# A nanobody against a fungal NTF2-related export protein

## The starting design and how it sits

The starting design is a nanobody (VHH) modelled against a largely helical surface of the NTF2-related export protein from Pucciniomycotina. All structures and binding outcomes here are computed predictions, untested by experiment.

Target sequence: MSNPTDVATQFVQFYYEKFDSDRSQLAPLYRDQSMLTFEANPYVGTTNIVKKLQELSFTKVSHQVHTLDAQPSNSSNPSIIVLVTGALLVDGEENPLKFSQAFHLVQENGTYFVLNDVFRLVLVSSFFFRSQAVRFSSSL

Starting nanobody: EVQLVESGGGLVQPGRSLTLSCAASGFTVSDYWMGWYRQAPGKQRELVAAILDRGTTYADSVKGRFTISRDNAKNSIYLQMNSLRPEDTALYYCAAFKLLSPDFYWGQGTQVTVSS

Structure prediction before any mutation:
Amino acid sequence: MSNPTDVATQFVQFYYEKFDSDRSQLAPLYRDQSMLTFEANPYVGTTNIVKKLQELSFTKVSHQVHTLDAQPSNSSNPSIIVLVTGALLVDGEENPLKFSQAFHLVQENGTYFVLNDVFRLVLVSSFFFRSQAVRFSSSL
Amino acid sequence: EVQLVESGGGLVQPGRSLTLSCAASGFTVSDYWMGWYRQAPGKQRELVAAILDRGTTYADSVKGRFTISRDNAKNSIYLQMNSLRPEDTALYYCAAFKLLSPDFYWGQGTQVTVSS
């Protein structure tokens, strides 16, 4: 019996490895009913979601996971709520951008897929950091 | 040990059809997410079509024109491409993936060129 935290940890490690190296390889994690909200903008379905992730304009990115929380979310159909907080290092910039991301993993035919995916930058109250966050959001 | 071998590419006039094939060895195609990607010069590789279990998905640009299928007896997948357009010109790759595996498998690609 796999516990939710082990599943979520393996998923997040795989997700960010592929996101940071080749976002086209995230396609198997989504379905036609999956939804991504990226900085308040919704995208539905595998191809639209992966296209959006590929269109993000930065050339190099590295996700640093600071916290990961996982909870079972449905007792009759295995599903997991995952909350990640962390930082993004973009295009060699020295000042990381803080983010949070929630995944809803749902089991289908013995495997998990992402039904819901919500991503947000966590803005800081400083002149310098706000300027970096605006540039990242504009390139969306 | 794991191999994906594409075939069926070629030069074709707009409006015509082609069928791409991908023969797999080293694993059973019905146990894997299988997909067709394409990459035009200077562009990012994009997902065109995918099949997992009984479900299929397609890029909006090819929906209604392309059909992915799987033949378990031949351990192969296919892409039927109808009503081809010049913008479908690309190197087409077969891909295979099993969730939580560290590896994403690629074929060598087969060229499709659509021009008059």

Numbering runs sequentially along each chain and follows no antibody scheme.

The binder's W33, F97 and F104 gather around target P28, while its L99 and L100 rest against target Y112 and Q10. In CDR2, D53 and T57 hydrogen-bond to the target's loop residues N109 and D32. The framework adds contacts with target S24, Q25, T47 and Q54.

Every substitution is in the binder. Each mutant is built from, and compared with, the baseline, meaning the best design so far.

## CDR2 and CDR3

How is the G55→S + L100→G mutant predicted to fare against the starting design?

Prediction: It fares far better and becomes the baseline. In CDR3, L100 touches target Q10, whereas glycine has no lasting contact. Position 55 in CDR2 has none with either residue. The contacts do not explain the gain, and neither substitution can be credited alone. Both are carried forward.

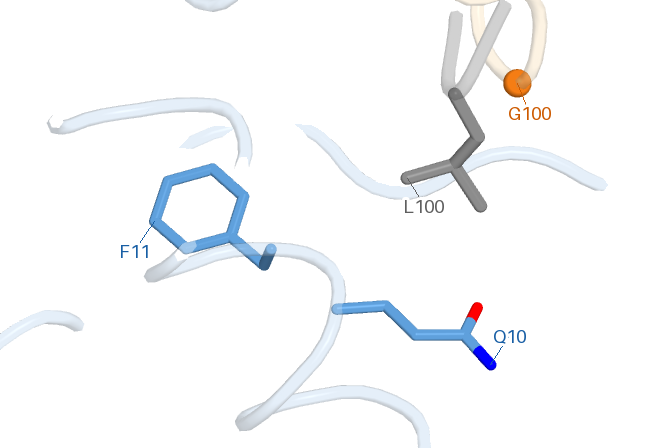
L100→G near target Q10 and F11, with the old side chain gray, the new residue orange and the target's residues blue. Here and below, any dashes link polar atoms that lie close in one sampled model; the description keeps to bonds found in a majority of the models.

Is F97→K expected to increase affinity for the target?

Prediction: No; a large decrease is expected. In CDR3, F97 lies against target F14 and P28, and with lysine no reliable complex emerges. Placing a charge against these nonpolar residues is probably costly.

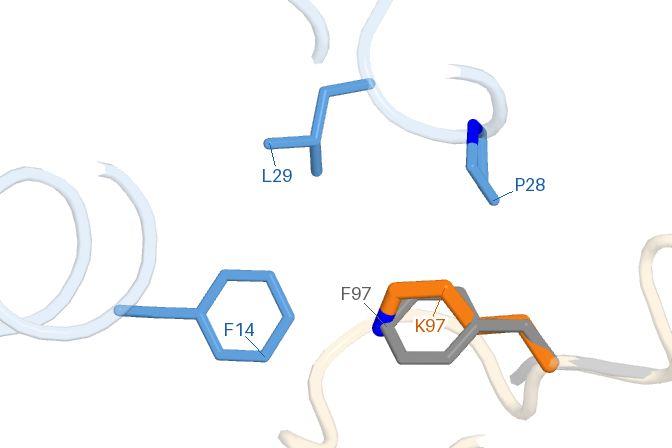
F97→K overlaid on the baseline pose, beside target F14, P28 and L29.

What is the predicted binding consequence of T57→G?

Prediction: Decline, and a steep one. T57 hydrogen-bonds to target D32, and the mutant cannot be placed with confidence. Glycine has no hydroxyl to offer the carboxylate and may also loosen CDR2.

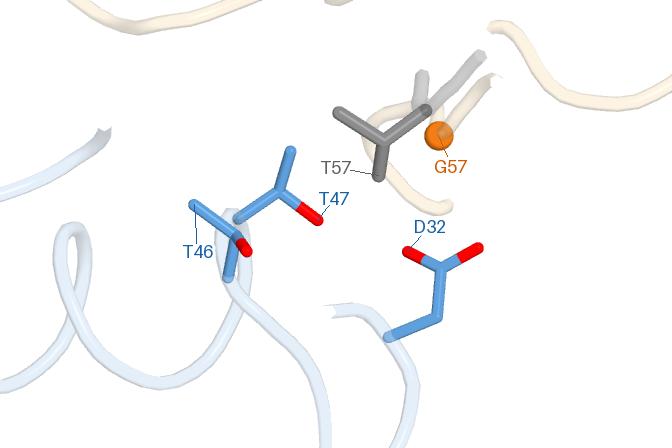
T57→G with target D32, T46 and T47.

How does the modelled F97→V mutant compare with the baseline?

Prediction: It fares worse. Valine keeps the contact with target P28 but no longer reaches F14. Binder W106 also loses its contact with target Q25, while the backbone of binder P102 gains a hydrogen bond to target K18. The lost packing seems to outweigh the new bond.

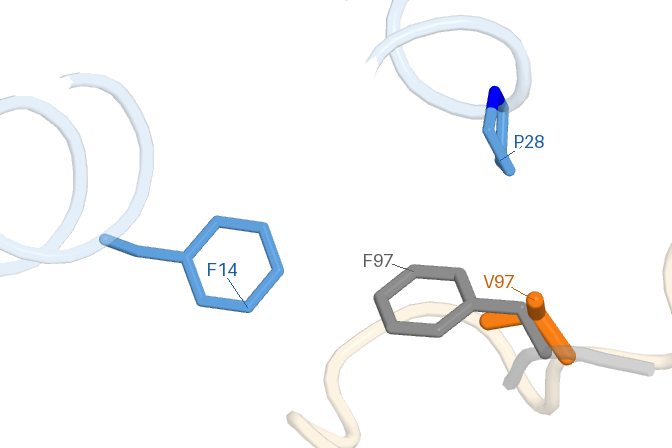
F97→V beside target F14 and P28.

## The target's P28 helix and D32 loop

Should W33→T + Y58→Q be expected to raise affinity?

Prediction: No; a sharp drop is expected. In the baseline, W33 of CDR1 covers target A27 and P28, and the backbone of binder Y58 hydrogen-bonds to target T47. The mutant has no dependable placement. Threonine may be too small to replace the indole ring, but the substitutions' effects cannot be separated.

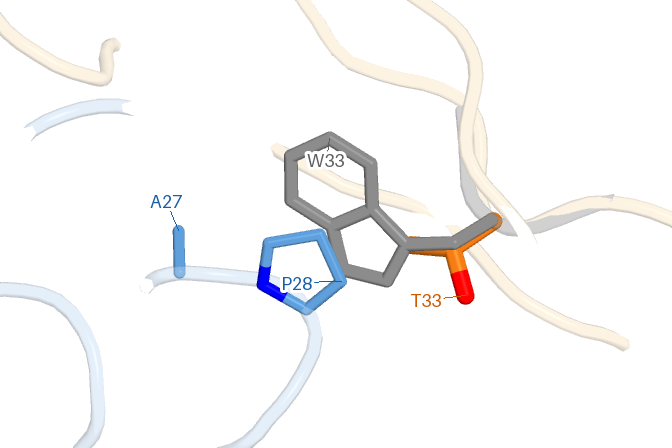
W33→T superimposed on the baseline pose, with target A27 and P28.

What verdict describes the computed effect of D53→T + F97→N on binding?

Prediction: Decline, by a wide margin. D53 hydrogen-bonds to target N109, and F97 sits against target F14 and P28. With a carboxylate and an aromatic ring both replaced, the binding geometry is uncertain. This mutant alone cannot show which substitution is responsible.

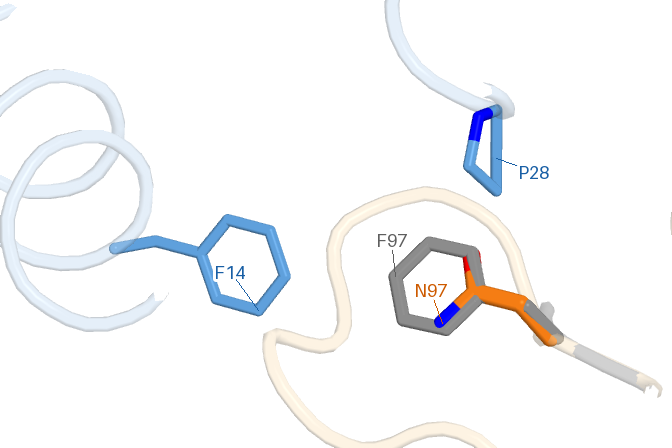
F97→N laid over the baseline pose, near target F14 and P28.

How is T57→L predicted to fare against the baseline?

Prediction: It fares far worse, with no convincing bound arrangement. Leucine's side chain cannot reproduce threonine's hydrogen bond to target D32, and a hydrocarbon probably makes a poor neighbour for that charged group.

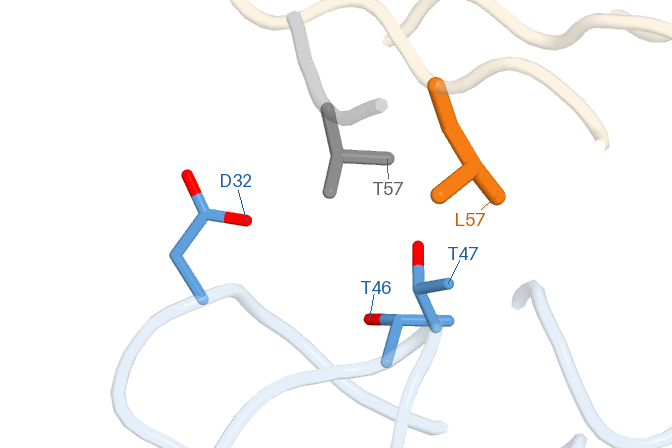
T57→L beside target D32, T46 and T47.

Is W33→L + T57→Y expected to strengthen binding?

Prediction: No; much weaker binding is expected. The pair replaces both the ring over target A27 and P28 and the hydrogen-bond partner of target D32. No trustworthy complex results, and either loss could account for that.

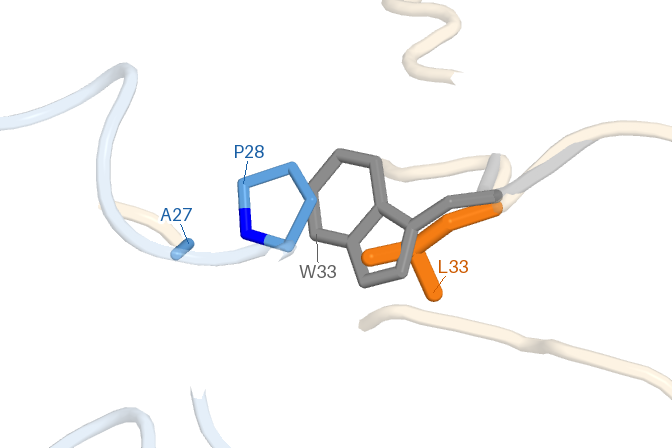
W33→L overlaid on the baseline pose, next to target A27 and P28.

What does T57→Y alone do to modelled binding?

Prediction: Decline, again a large one, so this substitution is harmful even with W33 intact. The mutant's placement is unresolved. Tyrosine has a hydroxyl, but probably holds it too far out to meet target D32 as threonine does.

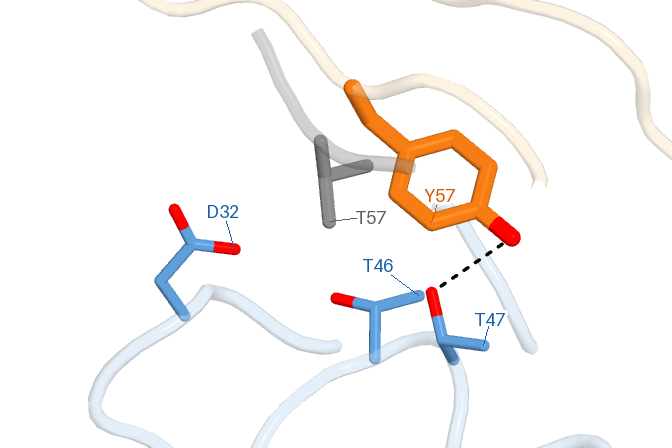
T57→Y near target D32, T46 and T47.

How does T57→L + L99→F fare in the modelled comparison?

Prediction: It fares far worse. Position 57 trades its hydrogen bond to target D32 for contact with target T46. In CDR3, the baseline's L99 touches target P28 and T111, whereas F99 meets target Q10, F11 and Y112. Binder L52 also gains contact with target R31, and binder D103 forms a salt bridge with target K18. These additions apparently fail to make up for what is lost.

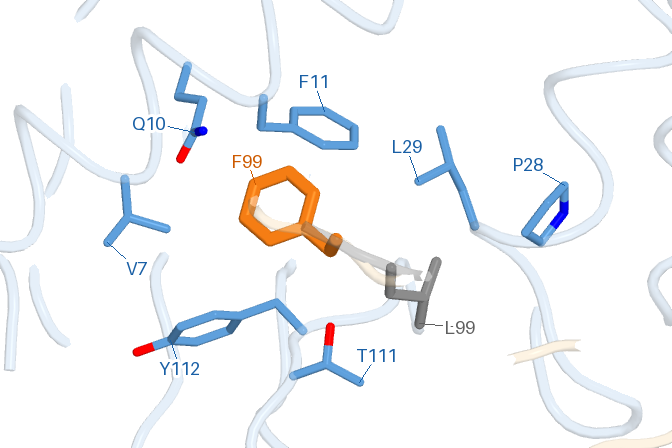
L99→F among target residues including Q10, F11, P28, T111 and Y112.

Is an increase in affinity expected from T57→I?

Prediction: No; a large decrease is expected, and no reliable pose is found. Isoleucine branches at the beta carbon as threonine does, but is larger and has no hydroxyl for target D32. Branching alone therefore seems insufficient.

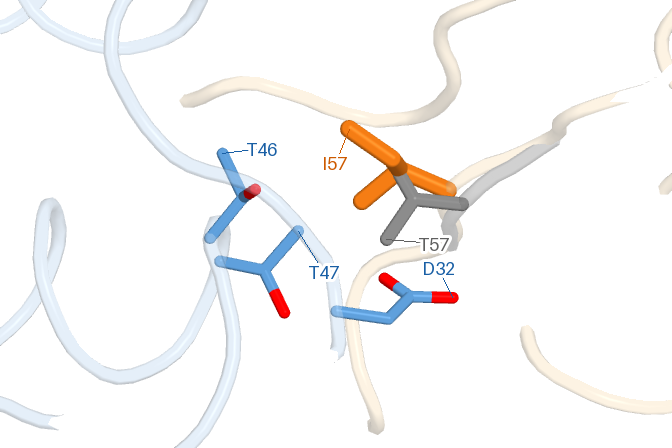
T57→I superimposed on the baseline pose, with target D32, T46 and T47.

## CDR3 and CDR1 around target P28

What is the predicted binding consequence of F97→N alone?

Prediction: Improvement, and a large one. This mutant becomes the baseline, with N97 joining S55 and G100. Asparagine keeps the contact with target P28 and gives up F14. Binder P102 now lies against target F14, and its backbone hydrogen-bonds to target K18.

A compact, neutral amide may let CDR3 settle more favorably. The valine mutant also gains the K18 bond, so that bond alone is not enough, and P102's contact with F14 may be part of the difference. The result also points to D53→T as the damaging half of the earlier pair.

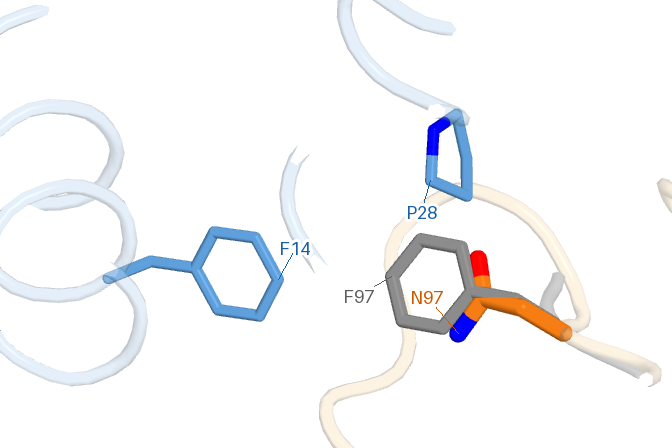
F97→N with target F14 and P28.

How is N97→G predicted to fare against this baseline?

Prediction: It fares far worse. N97 rests on target P28, and the glycine mutant has no well-defined position on the target. Removing the side chain probably leaves a gap and makes CDR3 more flexible.

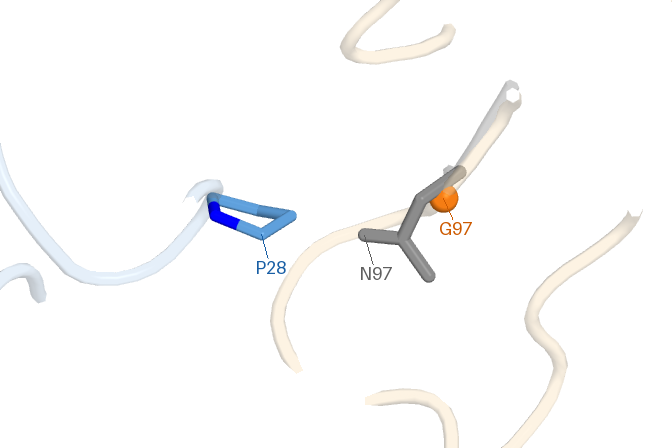
N97→G beside target P28.

Is F104→S expected to raise affinity?

Prediction: No; a steep fall is expected. The F104 ring in CDR3 spans target Q25 and P28, about a helical turn apart, and the mutant yields no credible complex. Small, polar serine is unlikely to cover that surface.

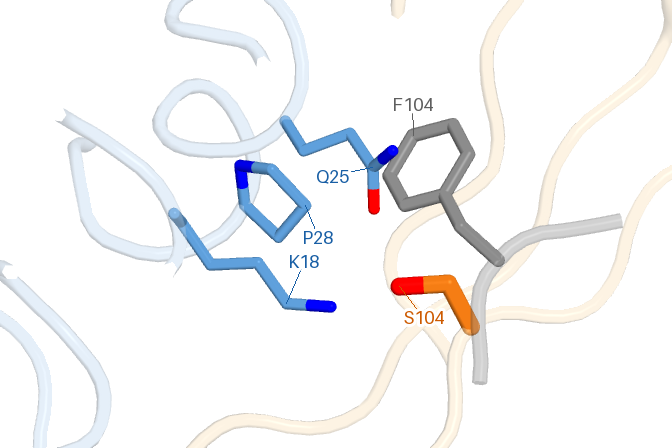
F104→S near target K18, Q25 and P28.

Which word sums up the computed effect of W33→L + L99→Y on binding?

Prediction: Decline, and a severe one. W33 touches target A27 and P28, while L99 touches target P28 and T111. The mutant cannot be placed reliably, perhaps because packing around P28 is disturbed from two sides. Each substitution's share is unknown.

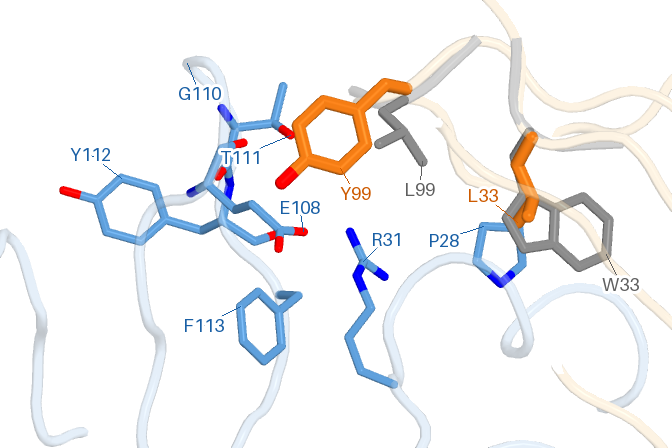
W33→L + L99→Y laid over the baseline pose, among target residues including P28, R31, T111 and Y112.

How does the modelled L99→F mutant compare with the baseline?

Prediction: It fares far worse. Phenylalanine keeps leucine's contact with target T111 but exchanges P28 for R31. Both side chains are hydrophobic, so shape is the likely issue: the rigid ring may not fit where leucine meets P28.

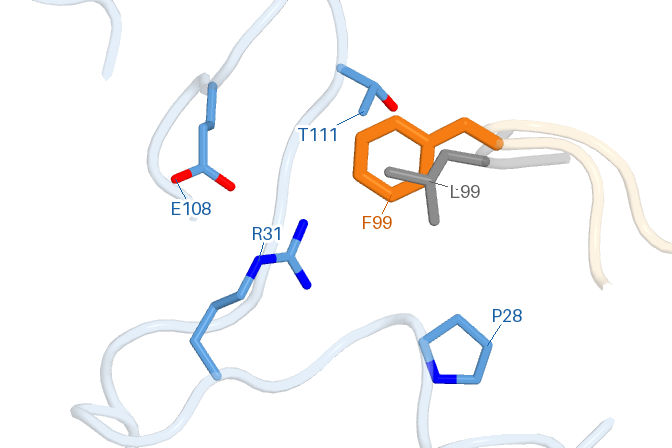
L99→F with target P28, R31, E108 and T111.

Is W33→V + L99→W expected to increase affinity?

Prediction: No; a large decrease is expected, and the bound geometry is uncertain. Valine offers much less surface to target A27 and P28, while tryptophan may crowd leucine's place by target P28 and T111. Either or both could be responsible.

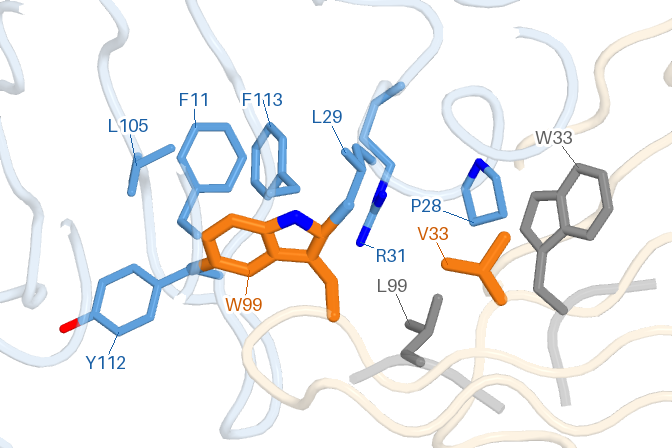
W33→V + L99→W among target residues including F11, P28, R31 and Y112.

## The whole interface

The best design overall is G55→S + F97→N + L100→G. It is predicted to bind far better than the starting design, and its interface is modelled with confidence.

Final nanobody: EVQLVESGGGLVQPGRSLTLSCAASGFTVSDYWMGWYRQAPGKQRELVAAILDRSTTYADSVKGRFTISRDNAKNSIYLQMNSLRPEDTALYYCAANKLGSPDFYWGQGTQVTVSS

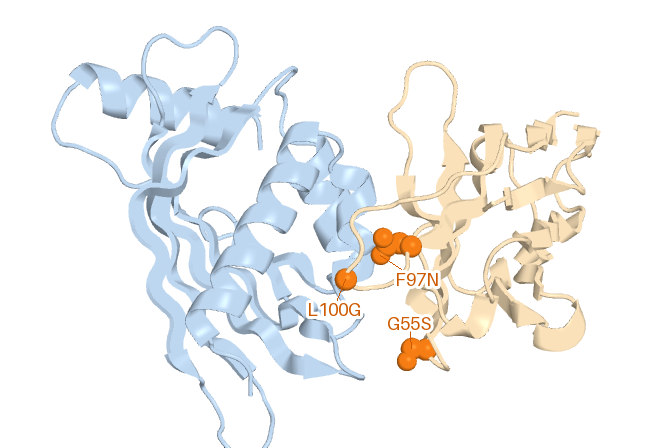
The final complex, with the target pale blue, the binder pale orange and the side chains that differ from the start as orange spheres.

## What this target wants from a binder

The predictions favor close packing around target P28 by binder positions 33, 97, 99 and 104. That means an aromatic ring at 104, leucine over a larger aromatic at 99, and probably tryptophan at 33, although W33 is only ever replaced alongside another residue. At 97, asparagine does best, with binder P102 taking up contacts to target F14 and K18.

In CDR2, the predictions favor short polar partners for the target's loops: threonine at 57 for D32 and aspartate at 53 for N109. S55 and G100 are favored as a pair, though neither holds a steady target contact. The binder's Y37, Q44, R45, L47 and Y58 complete the interface, but their individual preferences are untested.

The predictions argue against glycine, leucine, isoleucine or tyrosine at 57, threonine at 53, lysine, valine or glycine at 97, and serine at 104. They favor preserving the hydrogen bonds and the fit around P28 over trading them for new contacts elsewhere.